Student: The target is late endosomal/lysosomal adaptor and MAPK and MTOR activator 5 from Umbelopsis, possibly just one domain: MEFSLEQVLDKISEKEGVKGVLVADESGLCLGTRGIAKSAGAAFVASIANSARSLSDVSEIEDKSQYSTVSIELESYKIIIRNEGSFTIAVFQ

The starting antibody Fv is: VH: EVQLVESGGGVVQPGGSLRLSCAVSGFTISLYFMHWVRQAPGKGLDWVSLISDKGDSTYYADSVKGRFTISRDSSKNSLYLQMNSLRTEDTALYYCAKLGNSEESSDGDGSLIWGQGTMVTVSS VL: DIQMTQSPSSLSASVGDRVTITCRASQSVIFFLNWYQQKPGKAPKLLIYVADILASGVPSRFSGSGSGTDFTLTISSLQPEDFATYYCQQDFLYPRTFGPGTKVDIK

Computed backbone of the complex, before any changes:
Amino acid sequence: MEFSLEQVLDKISEKEGVKGVLVADESGLCLGTRGIAKSAGAAFVASIANSARSLSDVSEIEDKSQYSTVSIELESYKIIIRNEGSFTIAVFQ
Amino acid sequence: EVQLVESGGGVVQPGGSLRLSCAVSGFTISLYFMHWVRQAPGKGLDWVSLISDKGDSTYYADSVKGRFTISRDSSKNSLYLQMNSLRTEDTALYYCAKLGNSEESSDGDGSLIWGQGTMVTVSS
Amino acid sequence: DIQMTQSPSSLSASVGDRVTITCRASQSVIFFLNWYQQKPGKAPKLLIYVADILASGVPSRFSGSGSGTDFTLTISSLQPEDFATYYCQQDFLYPRTFGPGTKVDIK
């Protein structure tokens, strides 16, 4: 059985080193947050993930995975953004 | 420089006990989750236990639950594993480890920084 | 506990070969799947985290893919230094668990 969205948010936020979690739908609506993540970021997170997929789709990449991951490196933490089904998950760590 | 040094391994009979120690330098253990991972000779990695940064949560693999106790002493910057009711299948090299941070590793929560290990042999 | 399995348990390949190792979790770990390389007598070294991100300093011939329960590590062109055992490891749920390992021997 798969976890509910609230359970997924809790489980990810419990991972060591995780400072925040945000889940957005494919339209950029925030479905939930934990920690330092703020719901206002949902549209940006979804847009980044969609743009990364679009870049991969138009490029001559031989091994086009169904999944792509974006890592944004900041001074004190990083943001990992990945599509998961119809959702986009951002992990702040 | 980050260092984790395990000690306290040895040879013991089944049913016996050992207490492993991990002396840590280069970081403060109460700021991080601390882990024990073991590897039997010629076998794969087997995660054993962890203790949270606040020290209020502990987790154990099913194979050791009820027999092993993880603990720490912040004043000595040391991690411990009390192993009771030892079985032959507990024979392994025991590592302590922590998750690297951005200053120690660019990979965050996916990267463990490991000690050298201390060998535990359980045999009759 | 989440059980992890790997296939194959061992393989032999020539330098330059494409090598594929698979990992399966007994329940979804979403994308919280790491790959480690361990050489004899050494501590394990992280290769891949979050299913498909290369760890710092890892050669681009290594790649990861997958989500949910099924994951793959690929070495696009095997090199002599890639002789090692490879482990997958989930870090979604406690207790964190490793796969049994895949030993790669180079002919």
């Amino acid at each position: 059985m798969e976890f509910s969205l609230e359970q997924v948010l809790d489980k990810i936020s419990e991972k060591e080193g995780v400072k925040g979690v945000l889940v957005a739908d494919e339209s950029g609506l925030c479905l939930g947050t934990r920690g330092i993540a703020k719901s206002a970021g949902a549209a940006f997170v979804a847009s980044i993930a969609n743009s990364a997929r679009s870049l991969s789709d138009v490029s001559e990449i031989e091994d086009k995975s169904q999944y792509s991951t974006v890592s944004i490196e900041l001074e004190s933490y990083k943001i990992i953004i990945r599509n998961e089904g119809s959702f986009t998950i951002a992990v702040f760590q | 420089e980050v260092q984790l040094v395990e000690s306290g391994g040895g040879v013991v009979q089944p049913g016996g006990s050992l207490r492993l120690s991990c002396a840590v330098s280069g970081f403060t253990i109460s700021l991080y989750f601390m882990h024990w991972v073991r590897q039997a000779p010629g076998k794969g990695l087997d995660w054993v236990s962890l203790i949270s940064d606040k020290g209020d949560s502990t987790y154990y693999a099913d194979s050791v639950k009820g027999r092993f106790t993880i603990s720490r002493d912040s004043s000595k910057n040391s991690l411990y594993l009390q192993m009771n009711s030892l079985r032959t299948e507990d024979t392994a090299l025991y590592y302590c480890a922590k998750l690297g941070n951005s200053e120690e590793s660019s990979d965050g929560d996916g990267s463990l920084i490991w000690g050298q290990g201390t060998m535990v042999t359980v045999s009759s | 506990d989440i059980q992890m399995t790997q296939s194959p348990s061992s393989l032999s390949a020539s330098v330059g070969d494409r090598v594929t190792i698979t990992c399966r979790a007994s329940q979804s770990v979403i994308f919280f799947l790491n790959w480690y390389q361990q050489k004899p007598g050494k501590a394990p070294k992280l290769l891949i985290y979050v299913a498909d991100i290369l760890a710092s300093g890892v050669p681009s011939r290594f790649s990861g893919s997958g989500s949910g329960t099924d994951f793959t590590l690929t070495i696009s062109s095997l090199q002599p230094e890639d002789f090692a055992t490879y482990y997958c490891q989930q870090d979604f749920l406690y207790p964190r668990t490793f796969g049994p390992g895949t030993k790669v021997d180079i002919k």

Where do they meet?

Tutor: On the target's helix around Lys11, the following loop with Lys15 and Glu16, and strands bearing Ile80, Arg82 and Glu84. Antibody residues are marked VH or VL and numbered sequentially along each chain; all others are the target's. Every structure and change in binding here is computed, not measured.

Student: Does glutamine in place of VH Asn101, with tyrosine in place of VH Glu104, weaken binding?

Tutor: Yes, sharply, in the prediction. Neither CDR-H3 residue has a steady contact beforehand, yet the mutant cannot be placed reliably. The contacts don't explain why.

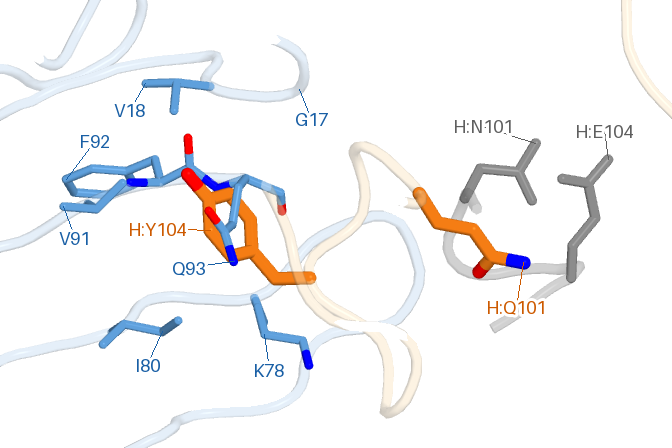
VH Gln101 and Tyr104 overlaid on the earlier pose near Gly17, Lys78 and Gln93, with old side chains gray, new ones orange and target residues blue. Each close-up shows one of several predicted models, with close polar atoms joined by dashes; a bond that most other predictions lack is treated as absent in the text.

Student: Is tyrosine in place of VH Phe33, again with VH Gln101, likely to gain or lose affinity?

Tutor: Likely to lose it. In CDR-H1, tyrosine rests against Glu16 as phenylalanine does, and VH Gln101 only grazes Lys78. Elsewhere, VL Phe32 loses Val91, which may matter, but neither mutation can be singled out.

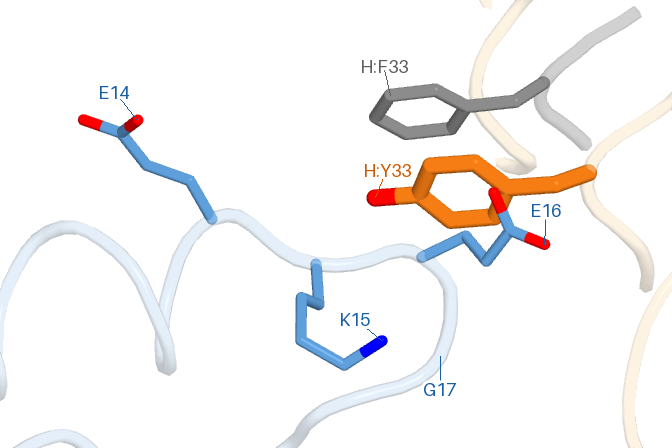
Tyrosine in place of VH Phe33, beside Lys15 and Glu16.

Student: Is tyrosine in place of VH Glu104, alone, an improvement?

Tutor: No, it's a big predicted step backward, with no dependable pose. This mutation suffices to do the damage, although the glutamate has no steady partner. Perhaps its charge helps near this lysine-rich site, or the ring fits poorly.

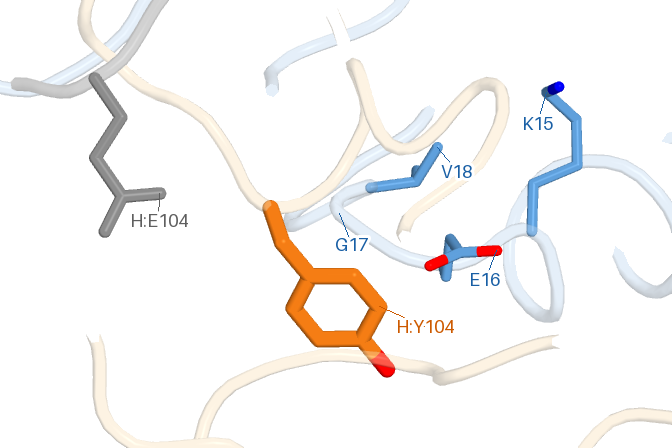
VH Tyr104 overlaid on the earlier pose near Lys15, Glu16 and Gly17.

Student: Is complex formation favoured by asparagine in place of VH Phe33 and aspartate in place of VH Ser106?

Tutor: Strongly disfavoured in the model, which finds no convincing arrangement. The ring lying against Glu16 is gone, while the CDR-H3 serine has no regular contact to lose. That suggests the ring matters, though the added charge could also hurt.

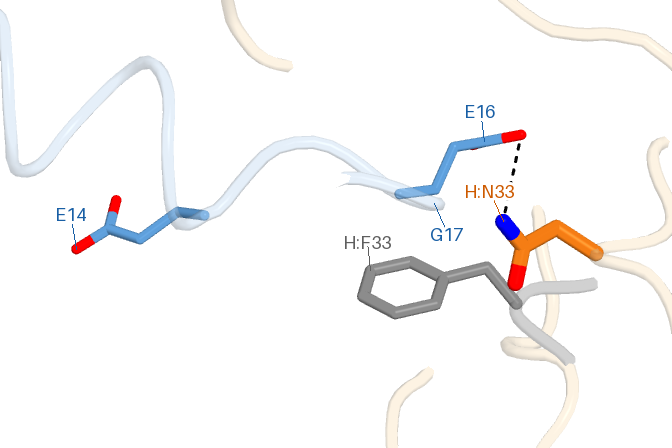
Asparagine in place of VH Phe33, near Glu14, Glu16 and Gly17.

Student: What do aspartate in place of VH Phe33 and isoleucine in place of VL Phe92 do to the complex?

Tutor: They're predicted to weaken it greatly, leaving the pose uncertain. Aspartate could repel Glu16, and isoleucine removes the CDR-L3 ring that leans on Lys11. Either could be responsible.

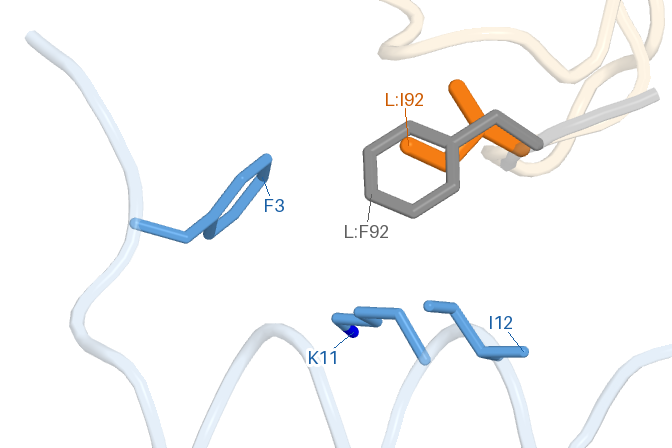
VL Ile92 overlaid on the earlier pose near Phe3, Lys11 and Ile12.

Student: Does proline in place of VH Gly108 retain, exceed or fall short of the current lead's binding?

Tutor: It's expected to retain it. Neither residue makes a lasting target contact, and CDR-H3 apparently tolerates the stiffer backbone. The lead stays unchanged.

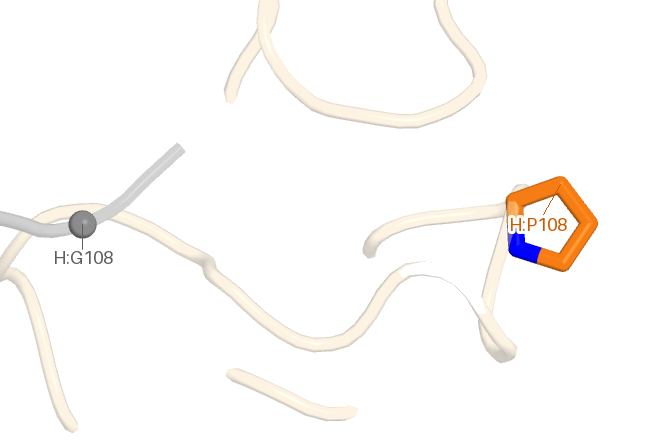
Proline in place of VH Gly108, with the old binder overlaid on the new pose and no target residue close enough to show.

Student: Does glutamate in place of VL Phe31 weaken binding?

Tutor: Yes, heavily, by prediction, and no trustworthy pose remains. This CDR-L1 ring covers Arg82, Glu84 and Ile89. Glutamate might pair with the arginine, but it would also face another acid and give up the broad nonpolar surface.

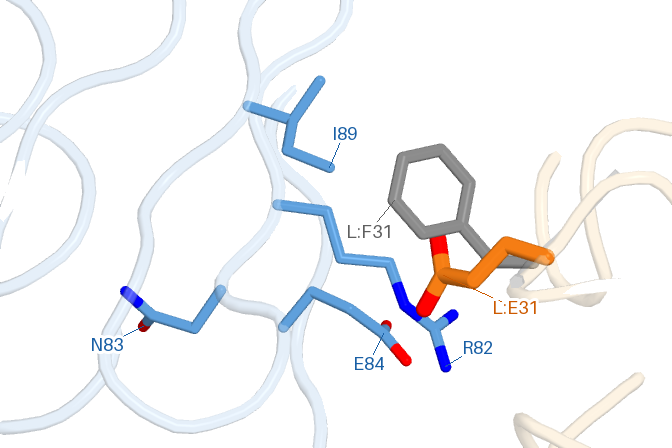
VL Glu31 overlaid on the earlier pose near Arg82, Glu84 and Ile89.

Student: Would tyrosine in place of VL Phe92 gain or lose affinity?

Tutor: It's likely to lose a lot, with no settled pose. The original ring sits against Lys11, and tyrosine adds only a hydroxyl. That group may lack room or a partner, though the contacts can't establish this.

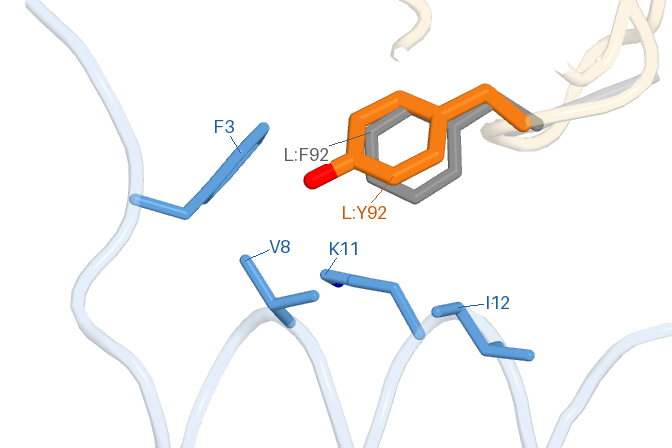
VL Tyr92 overlaid on the earlier pose near Phe3, Val8, Lys11 and Ile12.

Student: Is glutamine in place of VH Gly108 an improvement?

Tutor: No, it's predicted to be on par, and isn't kept. Like glycine and proline, it finds no steady partner, so this position seems to contribute little.

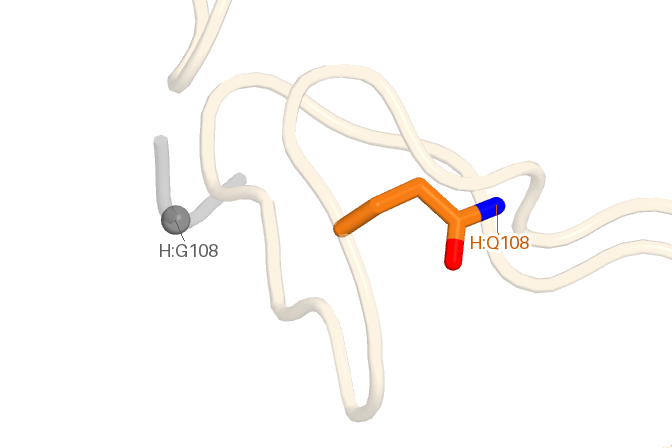
Glutamine in place of VH Gly108, with the old binder overlaid on the new pose and no target residue within drawing range.

Student: Do leucine in place of VL Phe31 and arginine in place of VL Tyr94 favour complex formation?

Tutor: They strongly disfavour it in the model, and the placement becomes unreliable. Leucine offers less surface to Arg82, Glu84 and Ile89. Arginine removes a CDR-L3 tyrosine that hydrogen-bonds to the Glu14 backbone, and adds positive charge near lysines. Their effects can't be separated.

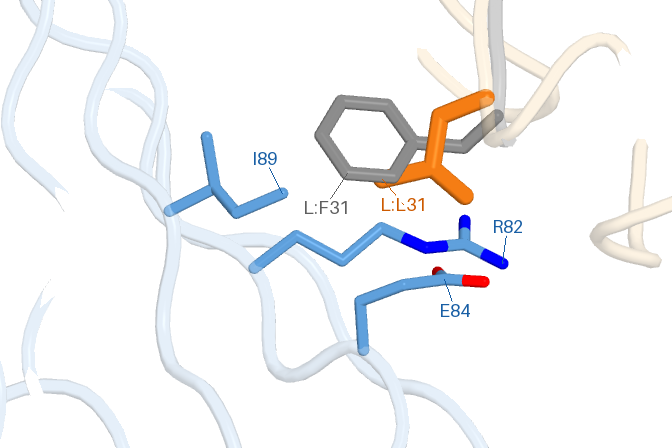
VL Leu31 overlaid on the earlier pose near Arg82, Glu84 and Ile89.

Student: What does aspartate in place of VL Phe32 do to the complex?

Tutor: It weakens it severely in the prediction, leaving no clear pose. This CDR-L1 ring nestles against Ile12, Lys15 and Val91. A short, charged side chain probably cannot fill that largely greasy spot, even with a lysine nearby.

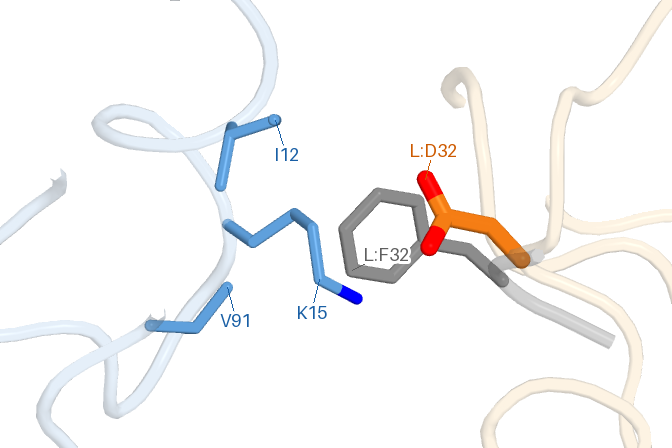
VL Asp32 overlaid on the earlier pose near Ile12, Lys15 and Val91.

Student: How does the mutant with tryptophan in place of VH Asp109 and asparagine in place of VL Ile53 compare with the current lead?

Tutor: Its predicted binding falls short. In CDR-H3, aspartate merely brushes Gln93, whereas tryptophan lies against Gln93 and Val91. VL Tyr94 also gains a hydrogen bond to the Glu16 backbone. But in CDR-L2, asparagine keeps Thr69 and loses Ile80, and that hydrophobic loss may outweigh the gains.

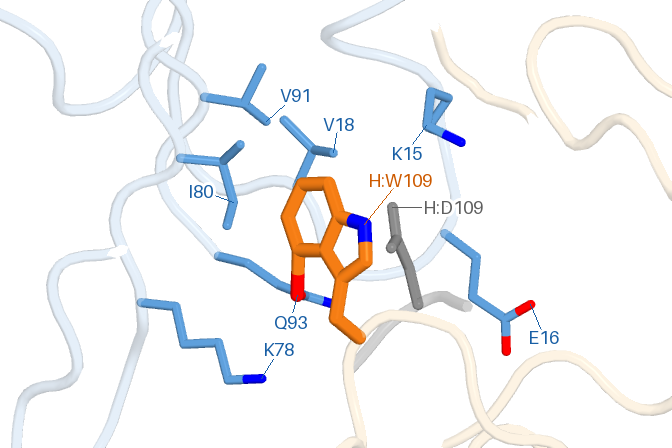
Tryptophan in place of VH Asp109, near Ile80, Val91 and Gln93.

Student: Do leucine in place of VL Ile30 and aspartate in place of VL Leu93 weaken binding?

Tutor: No, they're predicted to strengthen it, and this mutant becomes the current lead. In CDR-L1, leucine keeps isoleucine's contact with Glu84. In CDR-L3, aspartate trades packing against Phe3 and Lys11 for a salt bridge to Lys11. That charge pairing is a plausible cause, but neither mutation is tested alone.

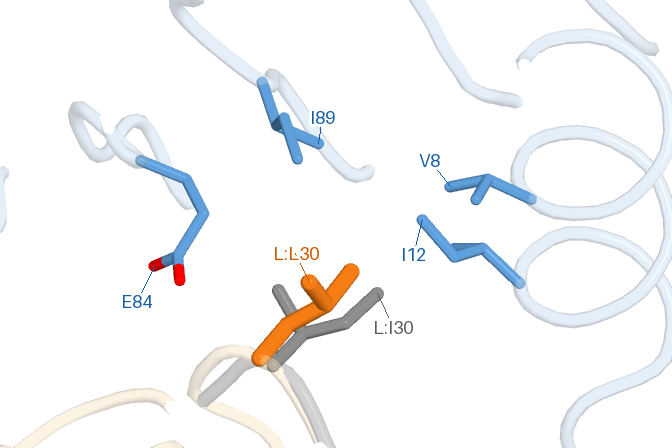
Leucine in place of VL Ile30, near Ile12, Glu84 and Ile89.

Student: On that new lead, is isoleucine in place of VL Phe32 likely to gain or lose affinity?

Tutor: Likely to lose it. Isoleucine still touches Lys15 but misses Ile12 and Val91, and VL Leu30 loses Glu84. Since aspartate also fares badly here, the ring's size and shape seem to matter beyond hydrophobicity.

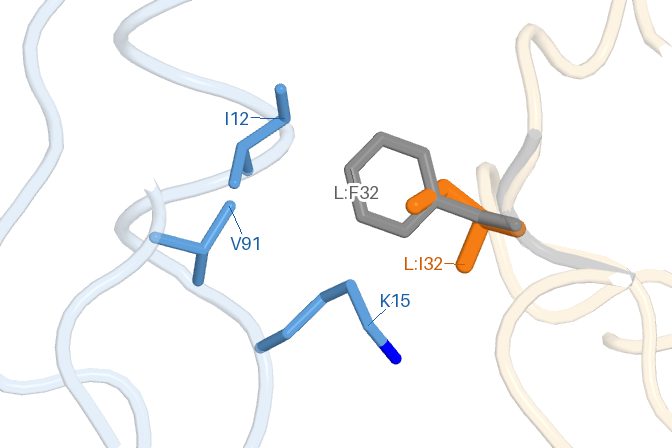
Isoleucine in place of VL Phe32, near Ile12, Lys15 and Val91.

Student: Is glutamine in place of VH Ser102 an improvement?

Tutor: Yes, a predicted improvement, and it joins the current lead. Serine has no steady contact, while the longer glutamine just reaches Glu16 and Gly17. Such light contact hardly explains the gain; an effect on CDR-H3's shape is possible.

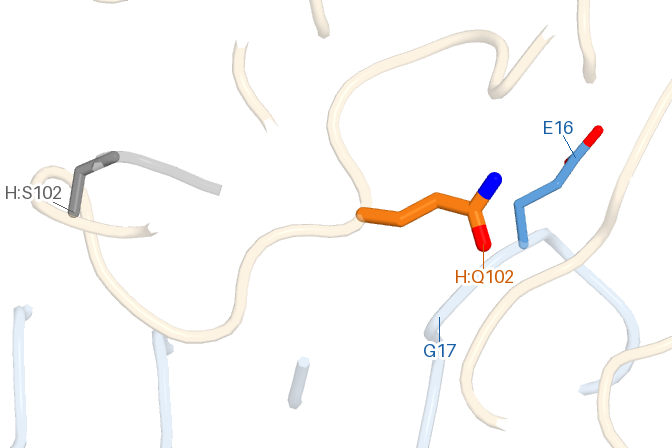
Glutamine in place of VH Ser102 near Glu16 and Gly17, with the old binder overlaid on the new pose.

Student: Is complex formation favoured by glutamate in place of VL Asp91?

Tutor: Disfavoured, in the model. Both acids form a salt bridge from CDR-L3 to Lys15 and sit near the like-charged Glu16, but glutamate loses the backbone hydrogen bond to Lys15. Its extra length probably disturbs the fit.

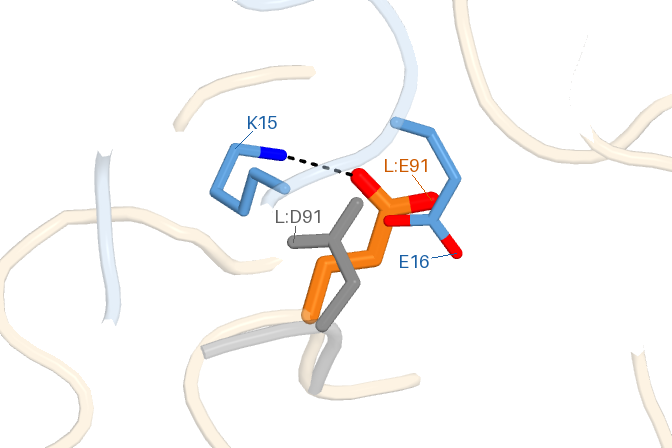
Glutamate in place of VL Asp91, beside Lys15 and Glu16.

Student: Which design comes out best?

Tutor: The one carrying VL Leu30, VL Asp93 and VH Gln102, with a confident modelled interface and far better predicted binding than the start: VH: EVQLVESGGGVVQPGGSLRLSCAVSGFTISLYFMHWVRQAPGKGLDWVSLISDKGDSTYYADSVKGRFTISRDSSKNSLYLQMNSLRTEDTALYYCAKLGNQEESSDGDGSLIWGQGTMVTVSS VL: DIQMTQSPSSLSASVGDRVTITCRASQSVLFFLNWYQQKPGKAPKLLIYVADILASGVPSRFSGSGSGTDFTLTISSLQPEDFATYYCQQDFDYPRTFGPGTKVDIK

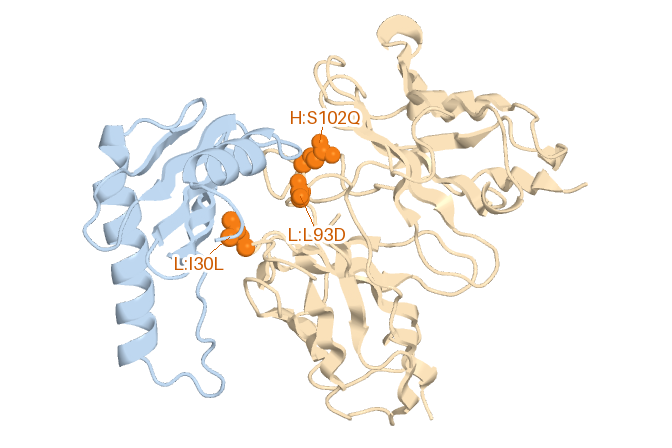
The final complex, with the target pale blue, the binder pale orange and the mutated side chains as orange spheres.

Student: So what does this target want from a binder?

Tutor: The predictions favour a mostly VL interface built on phenylalanines: VL Phe31 over Arg82 and Ile89, VL Phe32 against Ile12, Lys15 and Val91, and VL Phe92 beside Phe3 and Lys11. VH Phe33 by Glu16 and a hydrophobic VL Ile53 on Ile80 also look worth keeping, though they change only in double mutants.

Around these, the model favours matched charges: VL Asp91 with Lys15, VL Asp93 with Lys11, and VH Glu104, which pairs with Lys19 in the final complex. VL Asp52 with Arg82 and VL Arg96 with Glu16 persist but are untested. Glutamine is preferred to serine at VH 102, while VH 108 is tolerant.

The predictions argue against replacing those rings with acids or smaller side chains, against tyrosine at VH 104, and against assuming that a conservative swap is safe: one extra hydroxyl at VL 92 or methylene at VL 91 costs predicted binding.